# Antibody Fv design against a UBX domain-containing protein

The target was a UBX domain-containing protein from Mesangiospermae, possibly a single domain of it.

Target sequence: MQKASVLIRFPTGERKERRFNSSTTITSLYDYVDSLDCLKAEKYSLVSNFPRVTYGPEKHSQTLEEAGLHPQASLFIEIEQ

Starting Fv, numbered sequentially along each chain: VH: EVQLVESGGGLVQPGKSLKLSCEASGFTFSKTDMHWVRQAPGRGLESVAYINYQGSTIKYADAVKGRFTVSRDNAKNLLFLQMNILKSEDTAMYYCARDAQYGFYWGQGTMVTVSS VL: DIQMTQSPSSLPASLGDRVTINCQASQDLFGLLNWYQQKPGKAPKLLIYYTYSLADGVPSRFSGSGSGRDSSFTISSLESEDIGSYYCQQDVSSLWTFGPGTKLEIK

Modelled complex:
């Protein structure tokens, strides 16, 4: 059973970590962030840096494993305009 | 060209105050979290303060809590460190540094010497 | 607070040697570990960011590796210009924490 530890960095500077099954999808990451209700309904993207990858809607069905977000990953929240 | 230019260092007596400035250019400062990091002569690197790009979240090292205040002016691309009640152990080179949003980058530092 | 250690604290080496510096953290870093070189009187210079990635303009003889709490920094063949102090730094928390440093010297 493969797990992914994902650290998400919020615009407030807060960092939150959660573990997911590597077989779950990018949608699960968005659902987690949305469940926290800390972005006040602003539109946002999850982004990795160095190299930069934006996990837009076209990537939402990828598993964390397929996206290379296992066994550890870090992502930023980028507020859209 | 990215630049971070610290200023405001100097020689001060214990118990006095000093305000450091860091002027940023060449990147979107208003979307970048910022840090103050210091290094005492002959010693290692030590975080002093963090401020997120919104200015809404600020963290301090225990050694400076209650004495130092970090702030930023996003319209003018300036980061500040107000240092009150200075002690000899605050003697250090003070660097401003930007966070990962635009890639890590450090200024050249400004020297603060606290001595009687 | 995330505590960082480095080993060794001092590293004498000969030109051409392969040198390795180790860094350990008190908790998982999620790959958010940087390496800096510092020359006397100069600001720290970023060499490696996020465990593996070379910063712009950094020679390929420098490399990094690691996972979880443990990270390593390697110079494949030491050159005279590589003398200086080396620091690891975590970017997991809002306040950065640095390793205590490794002083690299040519014997």
């Amino acid at each position: 059973m493969q797990k992914a530890s994902v650290l998400i960095r919020f615009p407030t500077g807060e960092r939150k970590e959660r573990r997911f099954n590597s077989s779950t999808t990018i949608t699960s990451l968005y659902d987690y962030v949305d469940s926290l209700d800390c972005l006040k309904a602003e539109k946002y993207s999850l982004v990795s840096n160095f190299p930069r990858v934006t996990y837009g809607p076209e990537k939402h069905s990828q598993t964390l494993e397929e996206a290379g977000l296992h066994p550890q990953a870090s992502l930023f929240i980028e507020i859209e305009q | 060209e990215v630049q971070l230019v610290e200023s405001g260092g100097g020689l001060v007596q214990p118990g006095k105050s000093l305000k450091l400035s860091c002027e940023a250019s060449g990147f979107t400062f208003s979307k970048t979290d910022m840090h103050w990091v210091r290094q005492a002569p002959g010693r290692g690197l030590e975080s002093v303060a963090y401020i997120n790009y919104q200015g809404s979240t600020i963290k301090y090292a225990d050694a400076v809590k209650g004495r130092f205040t970090v702030s930023r002016d996003n319209a003018k691309n300036l980061l500040f460190l107000q240092m009150n009640i200075l002690k000899s152990e605050d003697t250090a080179m003070y660097y401003c540094a930007r966070d990962a949003q635009y890639g890590f980058y450090w200024g050249q530092g400004t020297m603060v010497t606290v001595s009687s | 607070d995330i505590q960082m250690t480095q080993s060794p604290s001092s590293l004498p080496a000969s030109l051409g040697d392969r040198v390795t510096i180790n860094c350990q953290a008190s908790q998982d870093l999620f790959g958010l570990l940087n390496w800096y070189q510092q020359k006397p009187g100069k600001a720290p210079k970023l060499l490696i960011y996020y465990t593996y990635s070379l910063a712009d303009g950094v020679p390929s003889r420098f490399s990094g590796s690691g996972s979880g709490r443990d990270s390593s920094f390697t110079i494949s063949s030491l050159e005279s210009e590589d003398i200086g102090s080396y620091y690891c730094q975590q970017d997991v928390s809002s306040l950065w924490t640095f390793g205590p440093g490794t002083k690299l010297e040519i014997k």

All structures and changes in binding were computed, not measured.

## H:D33A/L:L32E

On the heavy chain (H:), H:D33 formed a salt bridge with target R9. On the light chain (L:), L:L32 rested against target L7 and S74; target residues carry no prefix. Predicted affinity fell sharply with these mutations. No reliable binding mode emerged, so the cause remained unclear, although placing a charge beside the hydrophobic L7 may have been costly.

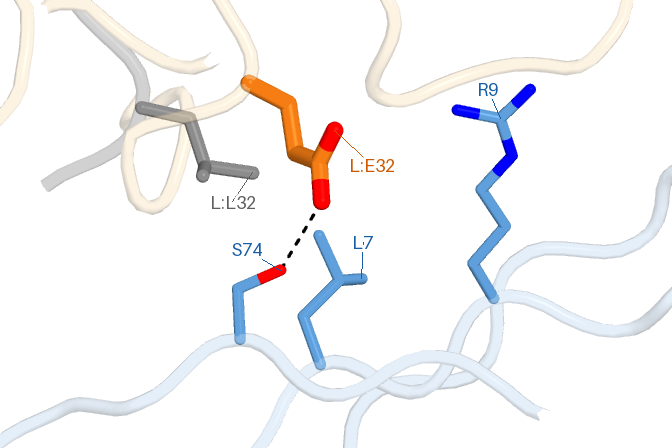
L:L32E near target L7, R9 and S74, with the old side chain gray, the new one orange and target residues blue. In every panel, a dashed line is a polar contact in that particular model; only those that persist from model to model count as bonds in the text.

## H:D33N/H:Q101A/L:L32Q

This candidate put neutral amides at the same positions and shortened H:Q101, which grazed R9 and N49. Predicted affinity hardly changed. The Fv shifted, and both H:N33 and H:D99 lacked a salt bridge to R9, while L:Q32 hydrogen-bonded to R9 and S74 and L:D28 to Q72. The new bonds may have offset the losses.

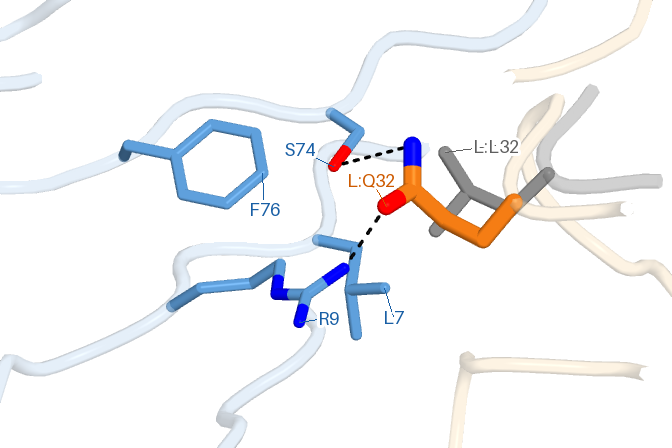
L:L32Q with target L7, R9, S74 and F76.

## H:D33W

Tryptophan replaced the aspartate paired with R9. The result was a poorer predicted binder. It could not be placed on the target with confidence, but since asparagine had been tolerated alongside other mutations, bulk was a plausible problem beyond the lost charge.

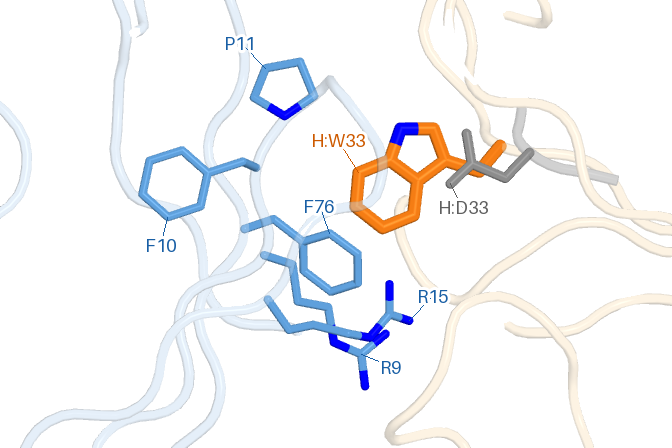
H:D33W with target R9, F10, P11, R15 and F76.

## L:Y49A

The framework residue L:Y49, which lay against F50, was cut back to alanine. Predicted affinity rose substantially, and this candidate replaced the starting design as the parent. Alanine still touched F50. Across the interface, H:N52 gained contact with G13, and H:Q54 and H:S56 hydrogen-bonded to the T12 backbone. Removing the ring probably relieved crowding at F50 and let the Fv settle more favorably.

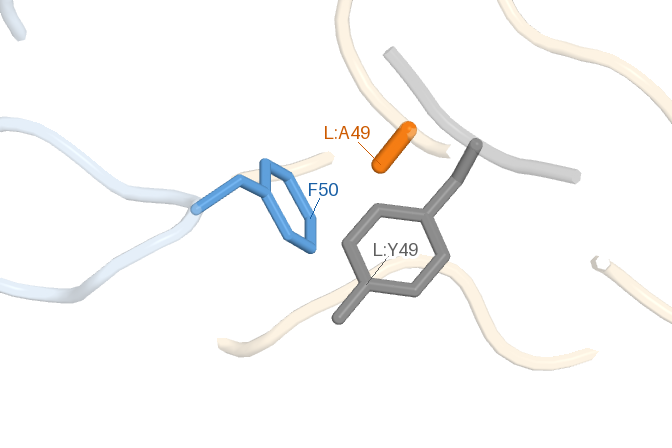
L:Y49A beside target F50.

## H:Q101Y

In the new parent, H:Q101 contacted F76 and hydrogen-bonded through its backbone to N49 and R52. Tyrosine had an essentially neutral predicted effect and was not kept. It preserved those interactions and added hydrogen bonds to R52 and E78, so the extra contacts did not translate into a gain.

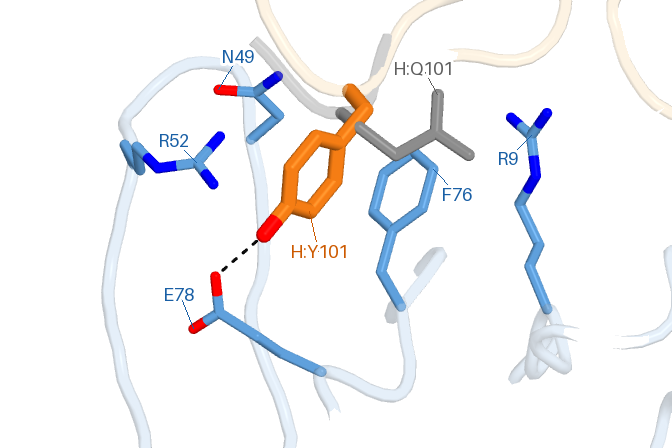
H:Q101Y with target R9, N49, R52, F76 and E78.

## H:T57E

H:T57 in CDR-H2 hydrogen-bonded to the T12 backbone. Glutamate here was predicted to weaken binding. It only skimmed T12 and G13, and H:Q54 and H:S56 also lost their bonds to T12. The longer side chain may have fitted poorly against this turn.

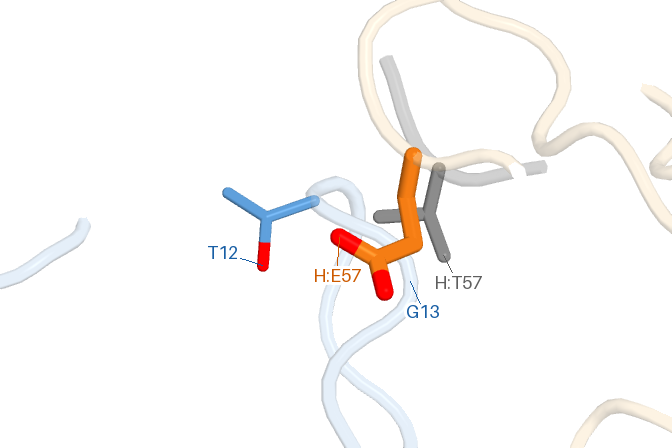
H:T57E beside target T12 and G13.

## L:S53M/L:S94G

L:S53 sat against F50, while L:S94 lightly touched G13 and R15. The predicted effect of mutating both was strongly negative. Methionine maintained contact with F50, but the backbone bond from L:S93 to R15 disappeared. Either renewed crowding at F50 or a CDR-L3 loosened by glycine could have been responsible.

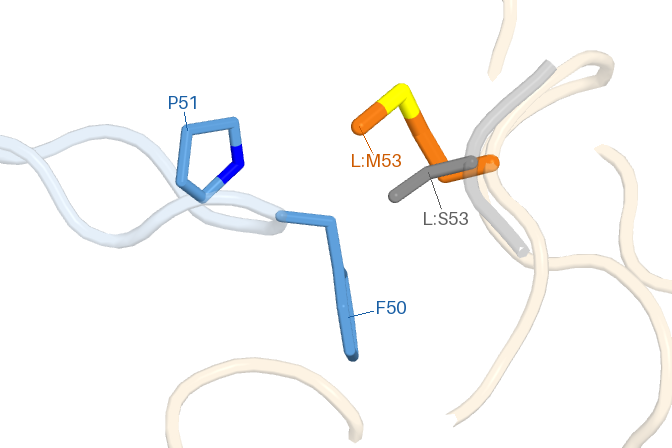
L:S53M beside target F50 and P51.

## H:Q101Y/L:F30I/L:L32M

The mutation of H:Q101, next to N49, R52 and F76, returned with changes to L:F30, which contacted S5 and E17, and L:L32, which contacted S74. This candidate was a better predicted binder and became the parent.

H:Y101 added a hydrogen bond to E78, L:I30 reached L7 as well as S5 and E17, and L:M32 stayed against S74. R9 lost its salt bridge to H:D33 but gained hydrogen bonds with L:Y50 and the L:D91 backbone. Because H:Q101Y alone had been neutral, the gain probably required one or both CDR-L1 mutations, whose aliphatic side chains may have fitted the target's strands better.

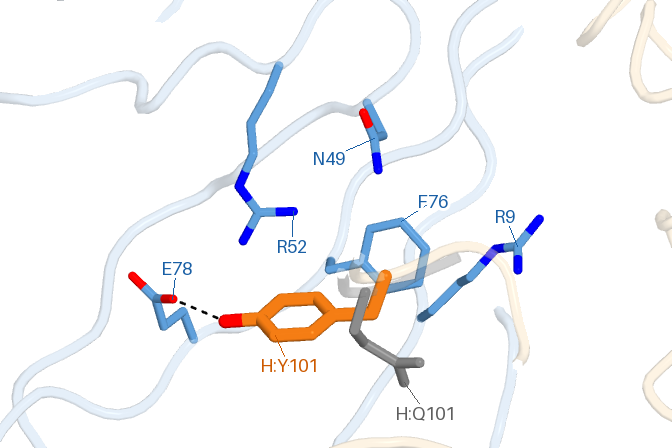
H:Q101Y among target R9, N49, R52, F76 and E78.

## H:D99T/L:S94Q

H:D99 formed salt bridges with R9 and R15, whereas L:S94 made only glancing contact with G13 and R15. Predicted affinity stayed about level, and the parent was retained. Threonine scarcely reached R9, but glutamine hydrogen-bonded to the G13 backbone. A gain may have balanced a loss, or both mutations may have mattered little.

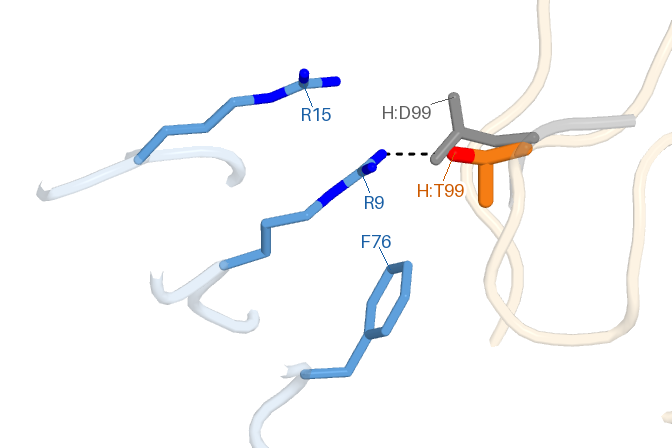
H:D99T with target R9, R15 and F76.

## H:T57D

Aspartate replaced the threonine that bonded to the T12 backbone. There was no appreciable predicted effect, and the parent stood. As with glutamate, H:Q54 and H:S56 lost their bonds to T12. However, the shorter acid settled against G13 and H:D33 regained its salt bridge with R9, which may have compensated.

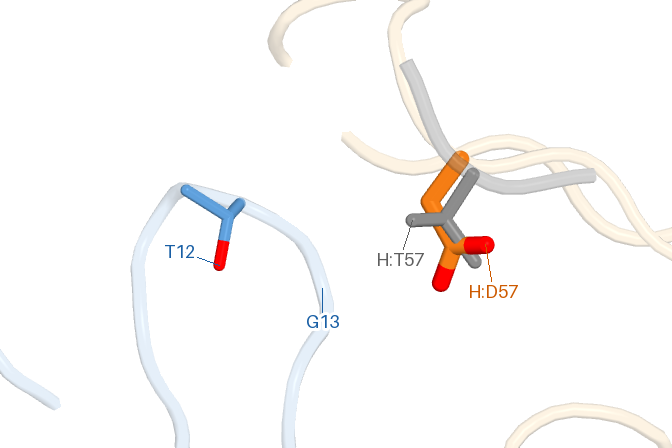
H:T57D beside target T12 and G13.

## H:D99Y

This mutation exchanged the acid bridging R9 and R15 for an aromatic ring. It was predicted to weaken binding greatly. Tyrosine hydrogen-bonded to R9 and lay against R9 and F76, but the salt bridges were gone, and CDR-H2 lost contacts with T12 and G13. Since threonine had been tolerated alongside L:S94Q, displacement by the large ring seemed a likelier cause than lost charge alone.

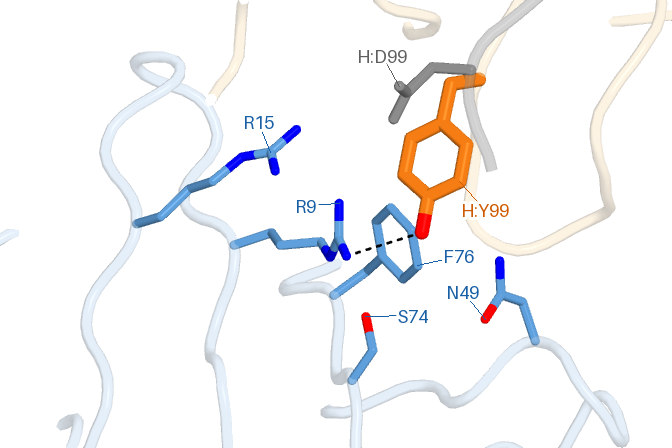
H:D99Y with target R9, R15, N49, S74 and F76.

## H:T32Q/L:I30R

H:T32 had no stable target contact, and L:I30 touched S5, L7 and E17. The candidate was a comparable predicted binder and was not carried forward. H:Q32 remained uninvolved, while L:R30 formed a salt bridge with E17 and contacted Q72. Charge pairing apparently substituted for the packing against S5 and L7 without improving on it.

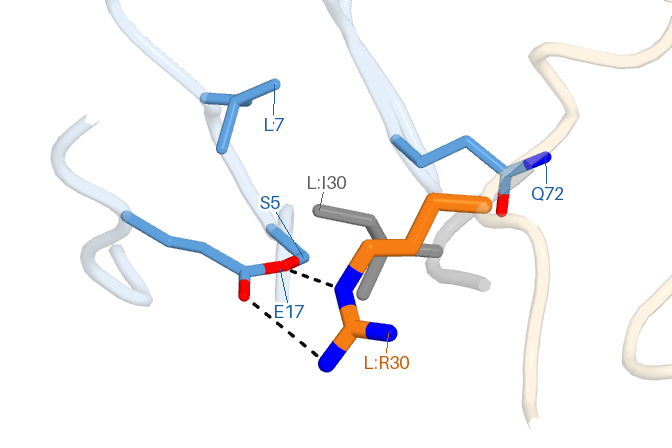
L:I30R with target S5, L7, E17 and Q72.

## H:D99Q/L:Y50G/L:S94Y

These mutations altered H:D99, paired with R9 and R15; L:Y50, bonded to R9 and resting against F50; and L:S94, at the edge of G13 and R15. Predicted affinity fell steeply. No dependable complex was obtained to explain why, though removing an acid and an aromatic contact together may have left too little support.

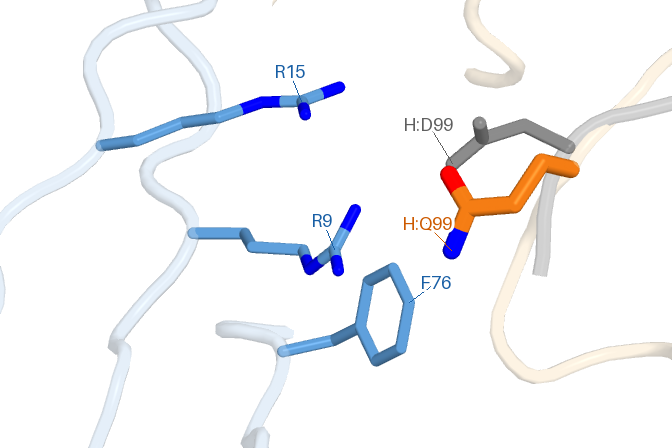
H:D99Q with target R9, R15 and F76.

## H:Y101A/L:G31R/L:V92I

H:Y101 engaged F76 and E78, with backbone bonds to N49 and R52. L:G31 brushed Q72, and the L:V92 backbone bonded to R15. Mutating them gave a much poorer predicted binder. Those backbone bonds survived and L:R31 bonded to the Q72 backbone, but the E78 interaction and some CDR-H2 contacts with T12 and G13 vanished. Losing the ring or inserting arginine in place of glycine may have shifted the Fv; neither was tested alone.

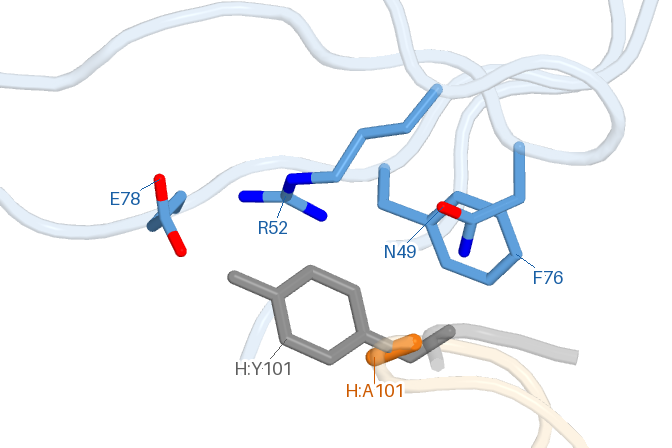
H:Y101A with target N49, R52, F76 and E78.

## L:S93T

L:S93, in marginal contact with R15, became threonine. Predicted affinity was essentially unchanged, so the parent remained. Threonine was just as peripheral, suggesting that its extra methyl found little to rest against, and H:Q54 lost its bond to T12 at no evident cost.

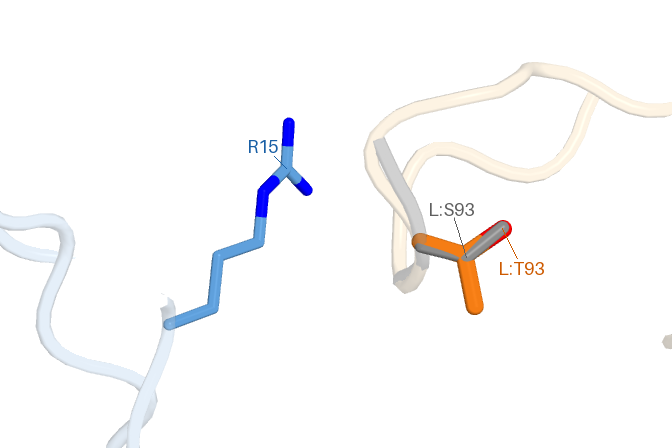
L:S93T beside target R15.

## L:A55E/L:S94Q

L:A55 made no persistent target contact, and L:S94 only grazed G13 and R15. Together, the mutations were predicted to strengthen binding, and both were kept. L:Q94 again reached the G13 backbone, while L:E55 just brushed F50. The new hydrogen bond plausibly helped, but bonds from H:Q54 to T12 and from the L:D91 backbone to R9 were lost, and neither mutation was isolated.

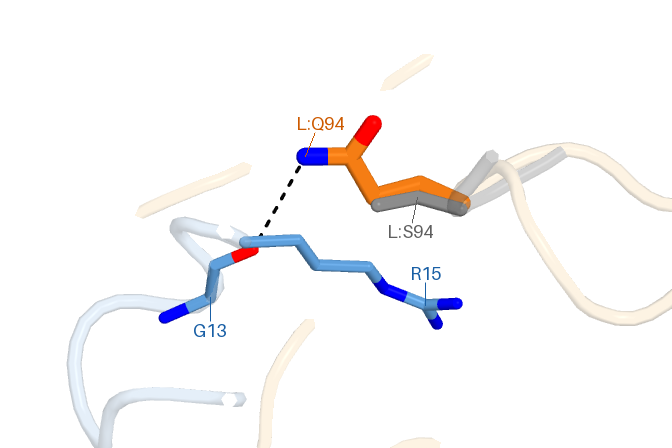
L:S94Q beside target G13 and R15.

## Final design: H:Q101Y/L:F30I/L:L32M/L:Y49A/L:A55E/L:S94Q

That last candidate was the best overall, a far better predicted binder than the starting Fv, with a confidently modelled interface.

Final sequence: VH: EVQLVESGGGLVQPGKSLKLSCEASGFTFSKTDMHWVRQAPGRGLESVAYINYQGSTIKYADAVKGRFTVSRDNAKNLLFLQMNILKSEDTAMYYCARDAYYGFYWGQGTMVTVSS VL: DIQMTQSPSSLPASLGDRVTINCQASQDLIGMLNWYQQKPGKAPKLLIAYTYSLEDGVPSRFSGSGSGRDSSFTISSLESEDIGSYYCQQDVSQLWTFGPGTKLEIK

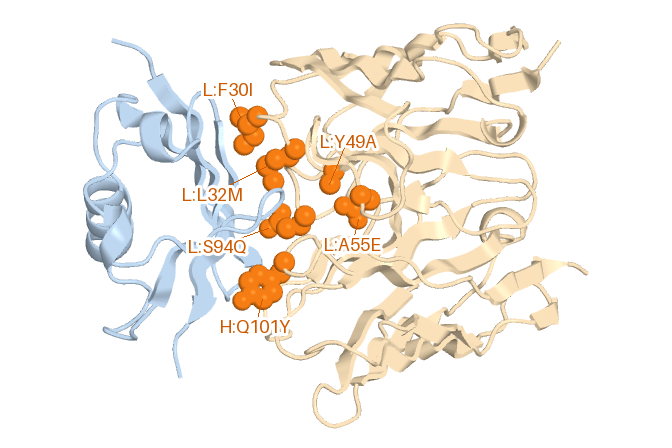
The final complex, with the target pale blue, the binder pale orange and side chains that differ from the start as orange spheres.

## What the predictions favored

Around target F50, the predictions favored a small residue at L:49, the clearest single gain, with L:Y50, L:S53 and H:F104 completing the packing. R9 and R15 were met by the acids H:D99 and L:D91, whereas the H:D33 salt bridge was dispensable. Aliphatic L:I30 and L:M32 near L7, together with H:Y101 at F76 and E78, were favored as a set.

Backbone hydrogen bonds carried much of the rest. Small polar H:N52, H:S56 and H:T57 held the P11–G13 turn, L:Q94 reached G13, and the main chains of CDR-L3 and CDR-H3 engaged R15 and the N49–R52 loop, respectively.

The predictions disfavored large aromatics at H:33 and H:99 and glutamate at H:57. Glycine at L:50 or L:94, methionine at L:53, arginine at L:31 and glutamate at L:32 also warranted caution, although each appeared only in an unfavorable combination.